Target, a DjlA co-chaperone N-terminal domain-containing protein (possibly one domain of it): MAFALLDQIRSIFDGDPGVRKVADDPVLSAELLMLFRMILADGTVSESEMIAFRRICKDAFGIPETSIDAVIEYLNEFGYETNGSQAIALFRDLDVGRRKQLAQHMAEIAKADSQLAETEVRLLRRTLDLLDISPVDVVKPEE

Starting nanobody (VHH): DVQLQASGGGSVQAGGSLRLSCVASQNLFSFYSLGWYRQVPGSQRERVALILRDYKLYAGSVEGRFTISRDNAKNSIYLQMNNLKPEDSAVYYCRARGREAYWGQGTQVTVSS

Structure prediction before any mutation:
Amino acid sequence: MAFALLDQIRSIFDGDPGVRKVADDPVLSAELLMLFRMILADGTVSESEMIAFRRICKDAFGIPETSIDAVIEYLNEFGYETNGSQAIALFRDLDVGRRKQLAQHMAEIAKADSQLAETEVRLLRRTLDLLDISPVDVVKPEE
Amino acid sequence: DVQLQASGGGSVQAGGSLRLSCVASQNLFSFYSLGWYRQVPGSQRERVALILRDYKLYAGSVEGRFTISRDNAKNSIYLQMNNLKPEDSAVYYCRARGREAYWGQGTQVTVSS
Repeated sequence: MAFALLDQIRSIFDGDPGVRKVADDPVLSAELLMLFRMILADGTVSESEMIAFRRICKDAFGIPETSIDAVIEYLNEFGYETNGSQAIALFRDLDVGRRKQLAQHMAEIAKADSQLAETEVRLLRRTLDLLDISPVDVVKPEE
Repeated sequence: DVQLQASGGGSVQAGGSLRLSCVASQNLFSFYSLGWYRQVPGSQRERVALILRDYKLYAGSVEGRFTISRDNAKNSIYLQMNNLKPEDSAVYYCRARGREAYWGQGTQVTVSS
């Protein structure tokens, strides 16, 4: 579960439509938080990983490009209030398609970095296990 | 329990430059987020600049003029502020975030026209 979102948090990011979209949707909040934590796993954040994250925000979730920096700052404020198990619990009751989507987005971020970190691979594998998703379902044919 | 010591504030004419420094009492590797925030009396603190590991993010009002950086050997975070404007006048705070968030004491920046 994304942690409880308070009106005071919305006032800090007042008027930003992307932050509001995320804050009003617990599943979206949890997904973006998991992707964000993956990018922040020990080691260096590559420009490629951040480009992939921004593309996912825009293309998969319709978050305006002009809002993505505010969304990143919002996630930064709440990155450690929700642990991975709480975020994953929100996904366990979703249909398999939605659960696979999360895993596929995590894989996209992991492969975007030419310096594939062991921490990212471990996080992806743990997520697949906890969501009961086969690795085959997240590997694209040419990957 | 983590101490952050901010310095480098002062008074400067518009168009001038200042460099803020913030020294942490421990190495910076335990923090995933390092940043500078500022506050004008009566307003909320606002993000000026943020480092997420190596990724840098700036407020639109300072992009192109301010540069955040870090020196891990010195446990230090910096904000180079160029082409300063009167609206940049504020108390500036450094912040380090890992499992907990830690704030430095403020350093006043005053930009006169």

Residues are numbered sequentially along each chain, not by an antibody scheme. All structures and binding changes here are computed, and none is measured.

The site is mostly helical. The nanobody's CDR2 covers a hydrophobic patch that includes target F36, V45, M50 and I72, and reaches the loop at target T44. CDR1 meets target N76 and Y80. Nearby, binder R47 forms a salt bridge with target E73, while binder R95 forms another with target E77. Each variant is built on the running best, which at first is the starting nanobody.

## Variant 1: Y55L

Against the running best, Y55L is predicted to bind more weakly. Binder Y55, in CDR2, rests against target V45 and M50 and hydrogen-bonds to target R54. Leucine keeps the hydrophobic character but has neither the ring nor the hydroxyl, so it probably cannot do both jobs. The variant has no reliable pose from which to read new contacts, and Y55 stays.

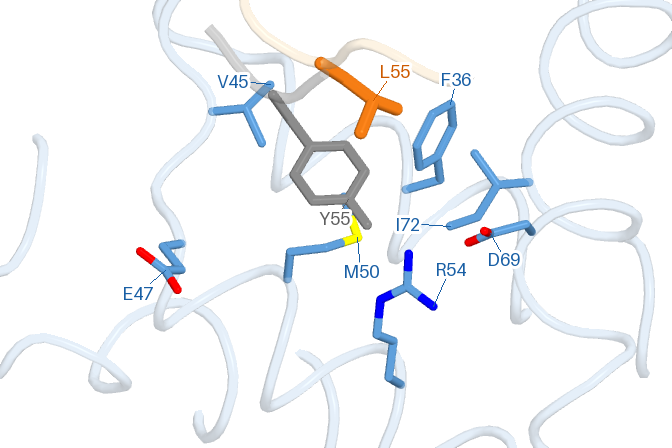
Y55L, with the old side chain in gray, the new one in orange and target residues, including V45, M50 and R54, in blue. Each close-up shows one of several predicted models, with close polar atoms joined by dashes; only those that persist from model to model count as bonds in the text.

## Variant 2: L52I

Judged against the running best, L52I improves predicted binding. In CDR2, binder L52 touches target F36 and N76. Isoleucine keeps both and adds target L40, although binder Y37 loses its hydrogen bond to target E77. The two side chains are isomers, so the gain likely comes from shape: branching closer to the backbone may suit this hydrophobic spot. L52I becomes the running best.

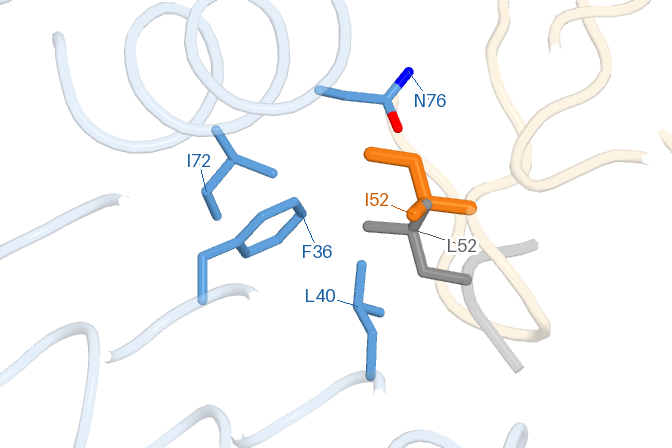
L52I beside target F36, L40, I72 and N76.

## Variant 3: L57T

With L57T, predicted binding goes sharply downward. Binder L57, also in CDR2, lies against target D69, and in the starting design it touches target I72 too. Threonine is shorter and more polar, and may not reach that helix. No dependable pose emerges, and the mutation is dropped.

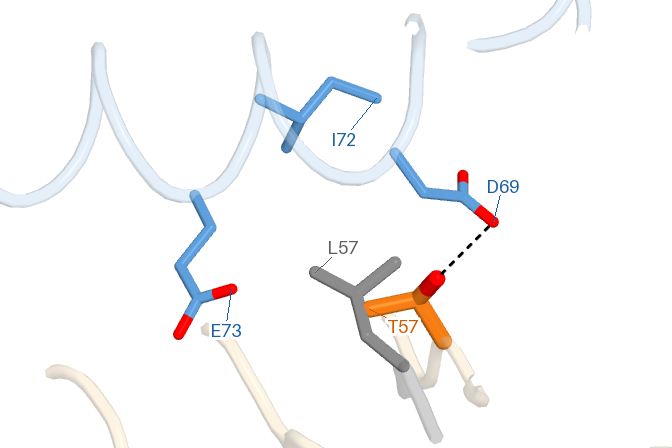
L57T near target D69, I72 and E73.

## Variant 4: R53M

When R53M is applied, binding is expected to weaken greatly. Binder R53, in CDR2, lies along the target loop at G43 and V45. Methionine is also long and flexible, but lacks arginine's flat, hydrogen-bonding tip. The variant cannot be placed with confidence, so what is lost is uncertain. R53 is kept.

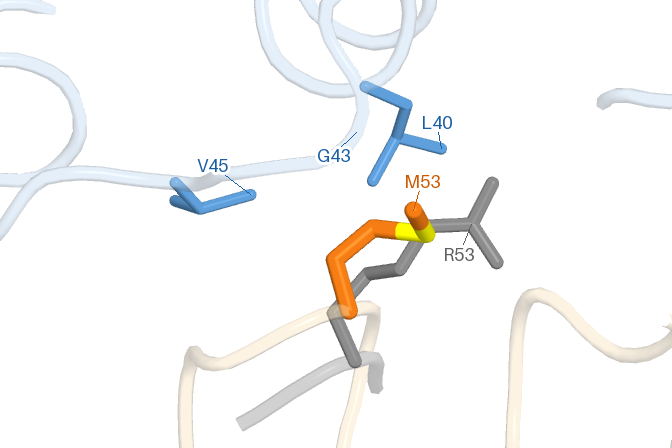
R53M beside target L40, G43 and V45.

## Variant 5: R53Y

The R53Y variant is predicted to bind about as well as the running best. Tyrosine keeps the contact with target G43 and trades V45 for L40, while binder Y32 gains a hydrogen bond to the backbone of target N76. Positive charge therefore seems dispensable at position 53. Arginine and tyrosine share a flat group with polar atoms, which may be what methionine lacks. With no gain, R53 stays.

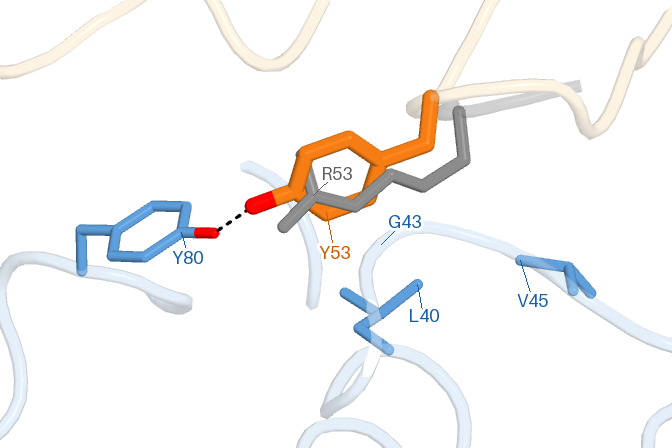
R53Y with target L40, G43, V45 and Y80.

## Variant 6: L57V

Compared with the running best, L57V is far weaker in the prediction. Valine is hydrophobic, so threonine's polarity cannot be the whole problem at this position. Both are shorter than leucine and branch next to the backbone, which may keep them from settling against target D69. The pose is again unreliable, and L57 remains.

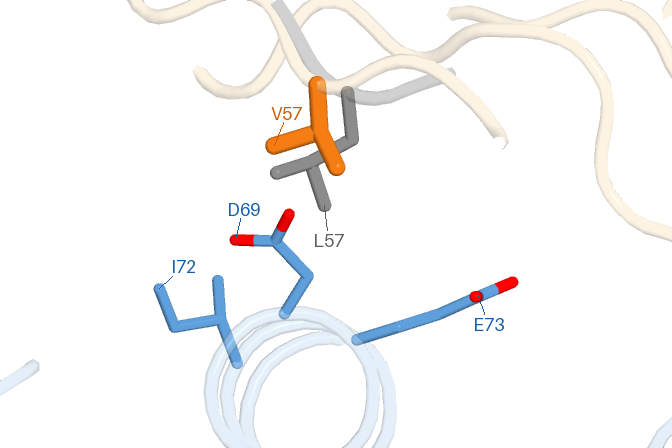
L57V near target D69, I72 and E73.

## Variant 7: S33L

S33L greatly diminishes predicted binding relative to the running best. Binder S33, in CDR1, hydrogen-bonds to target N76. Leucine's side chain cannot make that bond and needs much more room. Either could be responsible, and there is no trustworthy pose to tell them apart. The mutation is discarded.

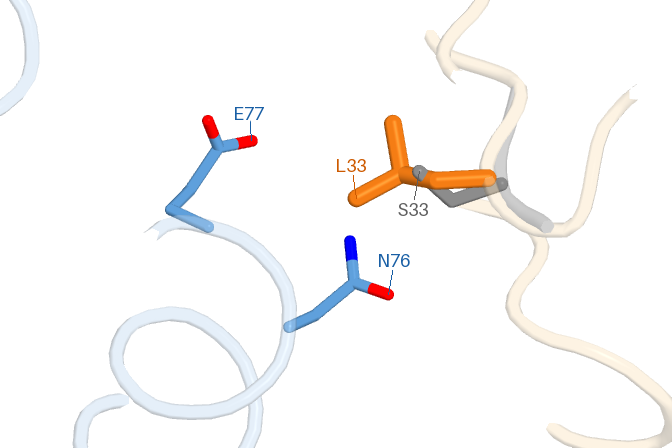
S33L, laid onto the earlier design's pose, beside target N76 and E77.

## Variant 8: Y55G

For Y55G, the predicted direction is steeply downward. In the running best, binder Y55 touches target V45, M50 and I72 and bonds to target R54. Glycine removes the side chain behind all of these contacts and may loosen CDR2 as well. The variant finds no convincing pose and is set aside.

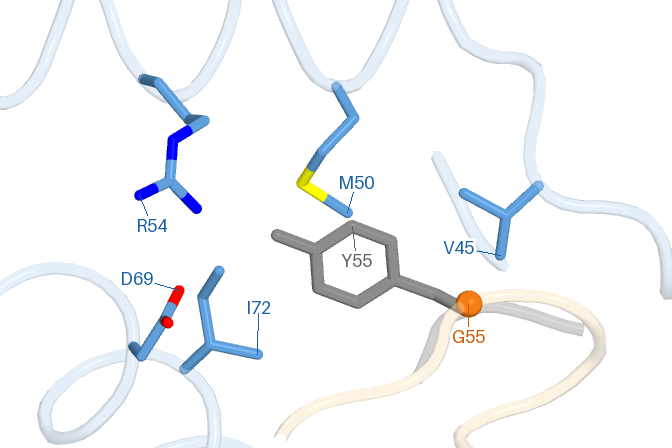
Y55G, laid onto the earlier design's pose, near target V45, M50, R54 and I72.

## Variant 9: Y55W

With Y55W in place, modelled binding weakens severely. Tryptophan is aromatic, but it is bulkier and has no hydroxyl to offer target R54. Its placement is uncertain. Taken with leucine and glycine, the result suggests that the site needs tyrosine's particular size and polar tip, so Y55 is retained.

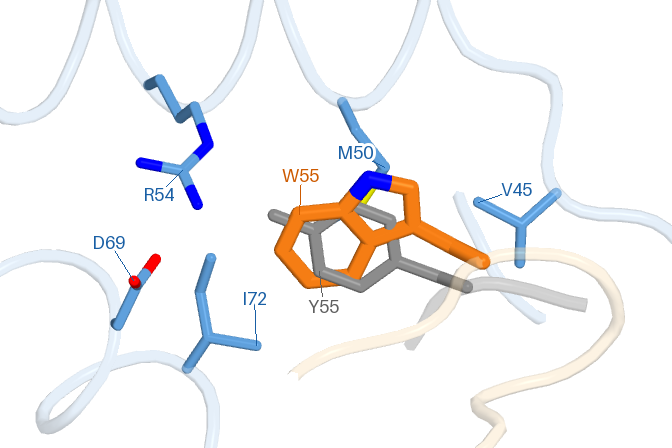
Y55W among target V45, M50, R54, D69 and I72.

## Variant 10: L57H

The L57H variant is expected to bind much worse. Histidine might look like a partner for acidic target D69, but it is mostly uncharged at neutral pH, and its flat, polar ring is a poor copy of leucine. No credible pose results. Bulk alone does not seem to be enough, and L57 stays.

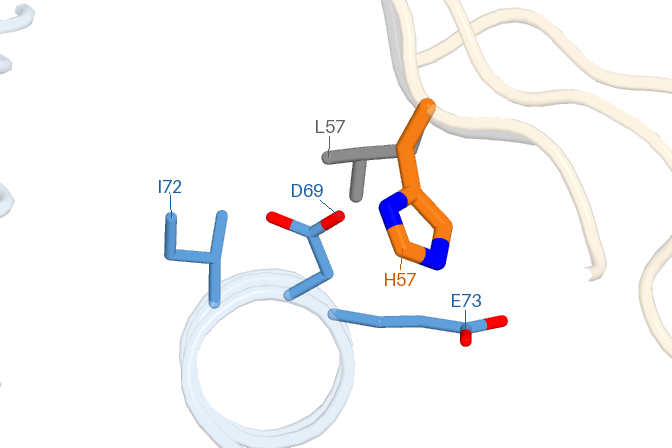
L57H, laid onto the earlier design's pose, near target D69, I72 and E73.

## Variant 11: Y32R

Set against the running best, Y32R is predicted to be stronger. Binder Y32, in CDR1, leans on target Y80, and arginine preserves that contact. Elsewhere, binder framework residues R45 and W103 come to rest on target Q8, which hints at a small shift of the whole nanobody. Positive charge may also suit this acidic face, although R32 forms no salt bridge. Y32R joins L52I in the running best.

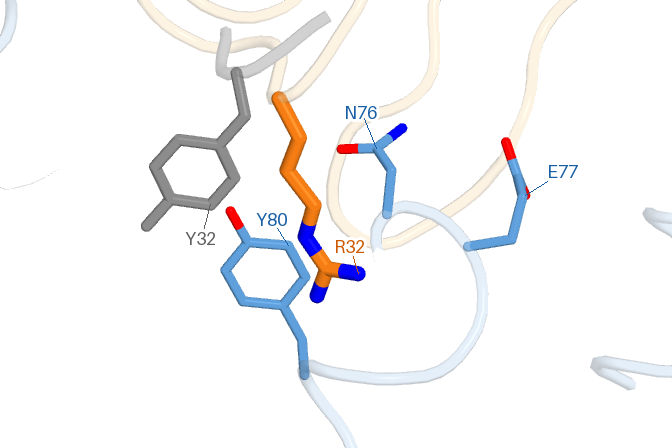
Y32R beside target N76, E77 and Y80.

## Variant 12: I52L

Relative to the running best, the reversion I52L reduces predicted binding. Leucine still touches target F36 and N76 but gives up L40, and binder R45 and W103 lose their contacts with target Q8. Binder R32 gains a hydrogen bond to the backbone of target N76, which apparently does not compensate. I52 is kept.

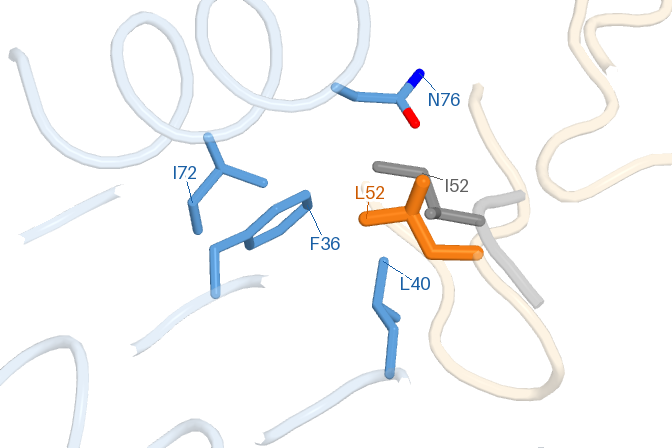
I52L beside target F36, L40, I72 and N76.

## Variant 13: L57A

L57A sends predicted binding far downward. Alanine leaves only a methyl group where binder L57 meets target D69, and the pose cannot be assigned reliably. Threonine, valine, histidine and alanine together suggest that this position needs leucine's combination of reach, shape and nonpolar surface. L57 remains.

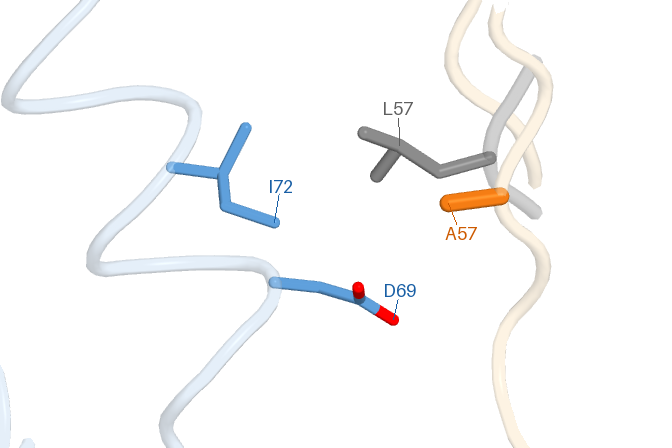
L57A near target D69 and I72.

## Variant 14: D54N

When D54N is applied, binding is expected to strengthen. Binder D54, in CDR2, sits against target T44 and V45 and hydrogen-bonds to the V45 backbone. Asparagine makes the same contacts, so they do not explain the gain. It may help to remove a negative charge next to a stretch of the target that carries D42 and E47. D54N is carried forward with L52I/Y32R.

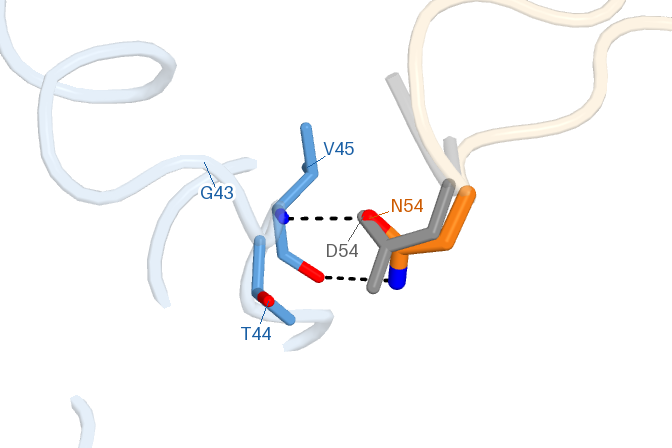
D54N against target G43, T44 and V45.

## Variant 15: I52L

Tried again with N54 present, I52L is predicted to bind worse than the running best. This time both side chains touch only target F36 and N76, so a direct L40 contact cannot fully explain isoleucine's advantage. The difference appears next door: binder R53 loses its packing and backbone hydrogen bond with target L40 and touches target G43 instead. Isoleucine may help to position this part of CDR2, and it stays.

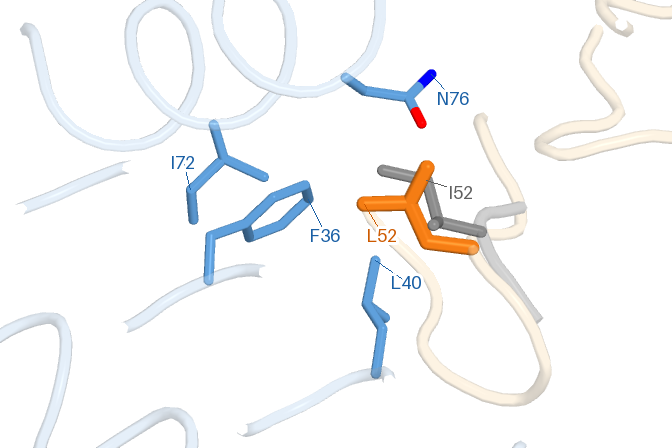
I52L with target F36, L40, I72 and N76.

## What the target wants

The best design overall carries Y32R/L52I/D54N. It is predicted to bind far better than the starting nanobody, with moderate confidence in the modelled interface.

Final sequence: DVQLQASGGGSVQAGGSLRLSCVASQNLFSFRSLGWYRQVPGSQRERVALIIRNYKLYAGSVEGRFTISRDNAKNSIYLQMNNLKPEDSAVYYCRARGREAYWGQGTQVTVSS

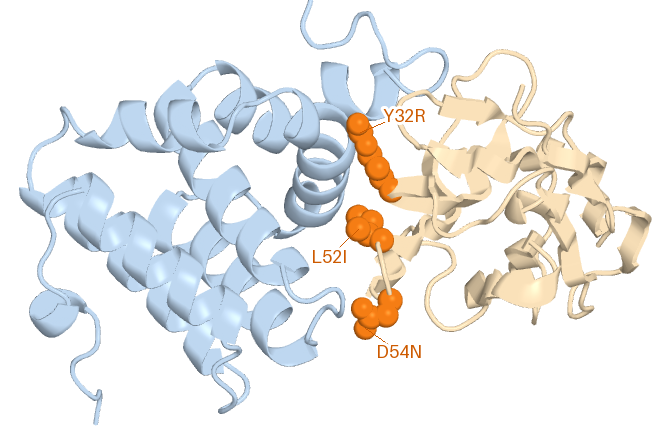
The final complex, with the target in pale blue, the binder in pale orange and the side chains that differ from the start as orange spheres.

The predictions favor a closely fitted CDR2. Binder position 52 prefers isoleucine to leucine against target F36 and N76. Position 53 accepts arginine or tyrosine near target L40, and position 54 prefers neutral asparagine to aspartate at target T44 and V45. Position 55 wants tyrosine, to cover target V45 and M50 and bond to target R54, while position 57 wants leucine against target D69 and I72.

In CDR1, the predictions favor a small hydrogen-bonding serine at 33, facing target N76, and arginine over tyrosine at 32, facing target Y80. Binder R47, R95 and R97 form salt bridges with target E73 and E77, and framework Y37, Q44, R45 and W103 meet the target between Q8 and I12, although none of these binder positions is tested by mutation.

The changes to avoid, by prediction, are shorter or polar replacements for L57, smaller or bulkier replacements for Y55, methionine at 53 and leucine at 33.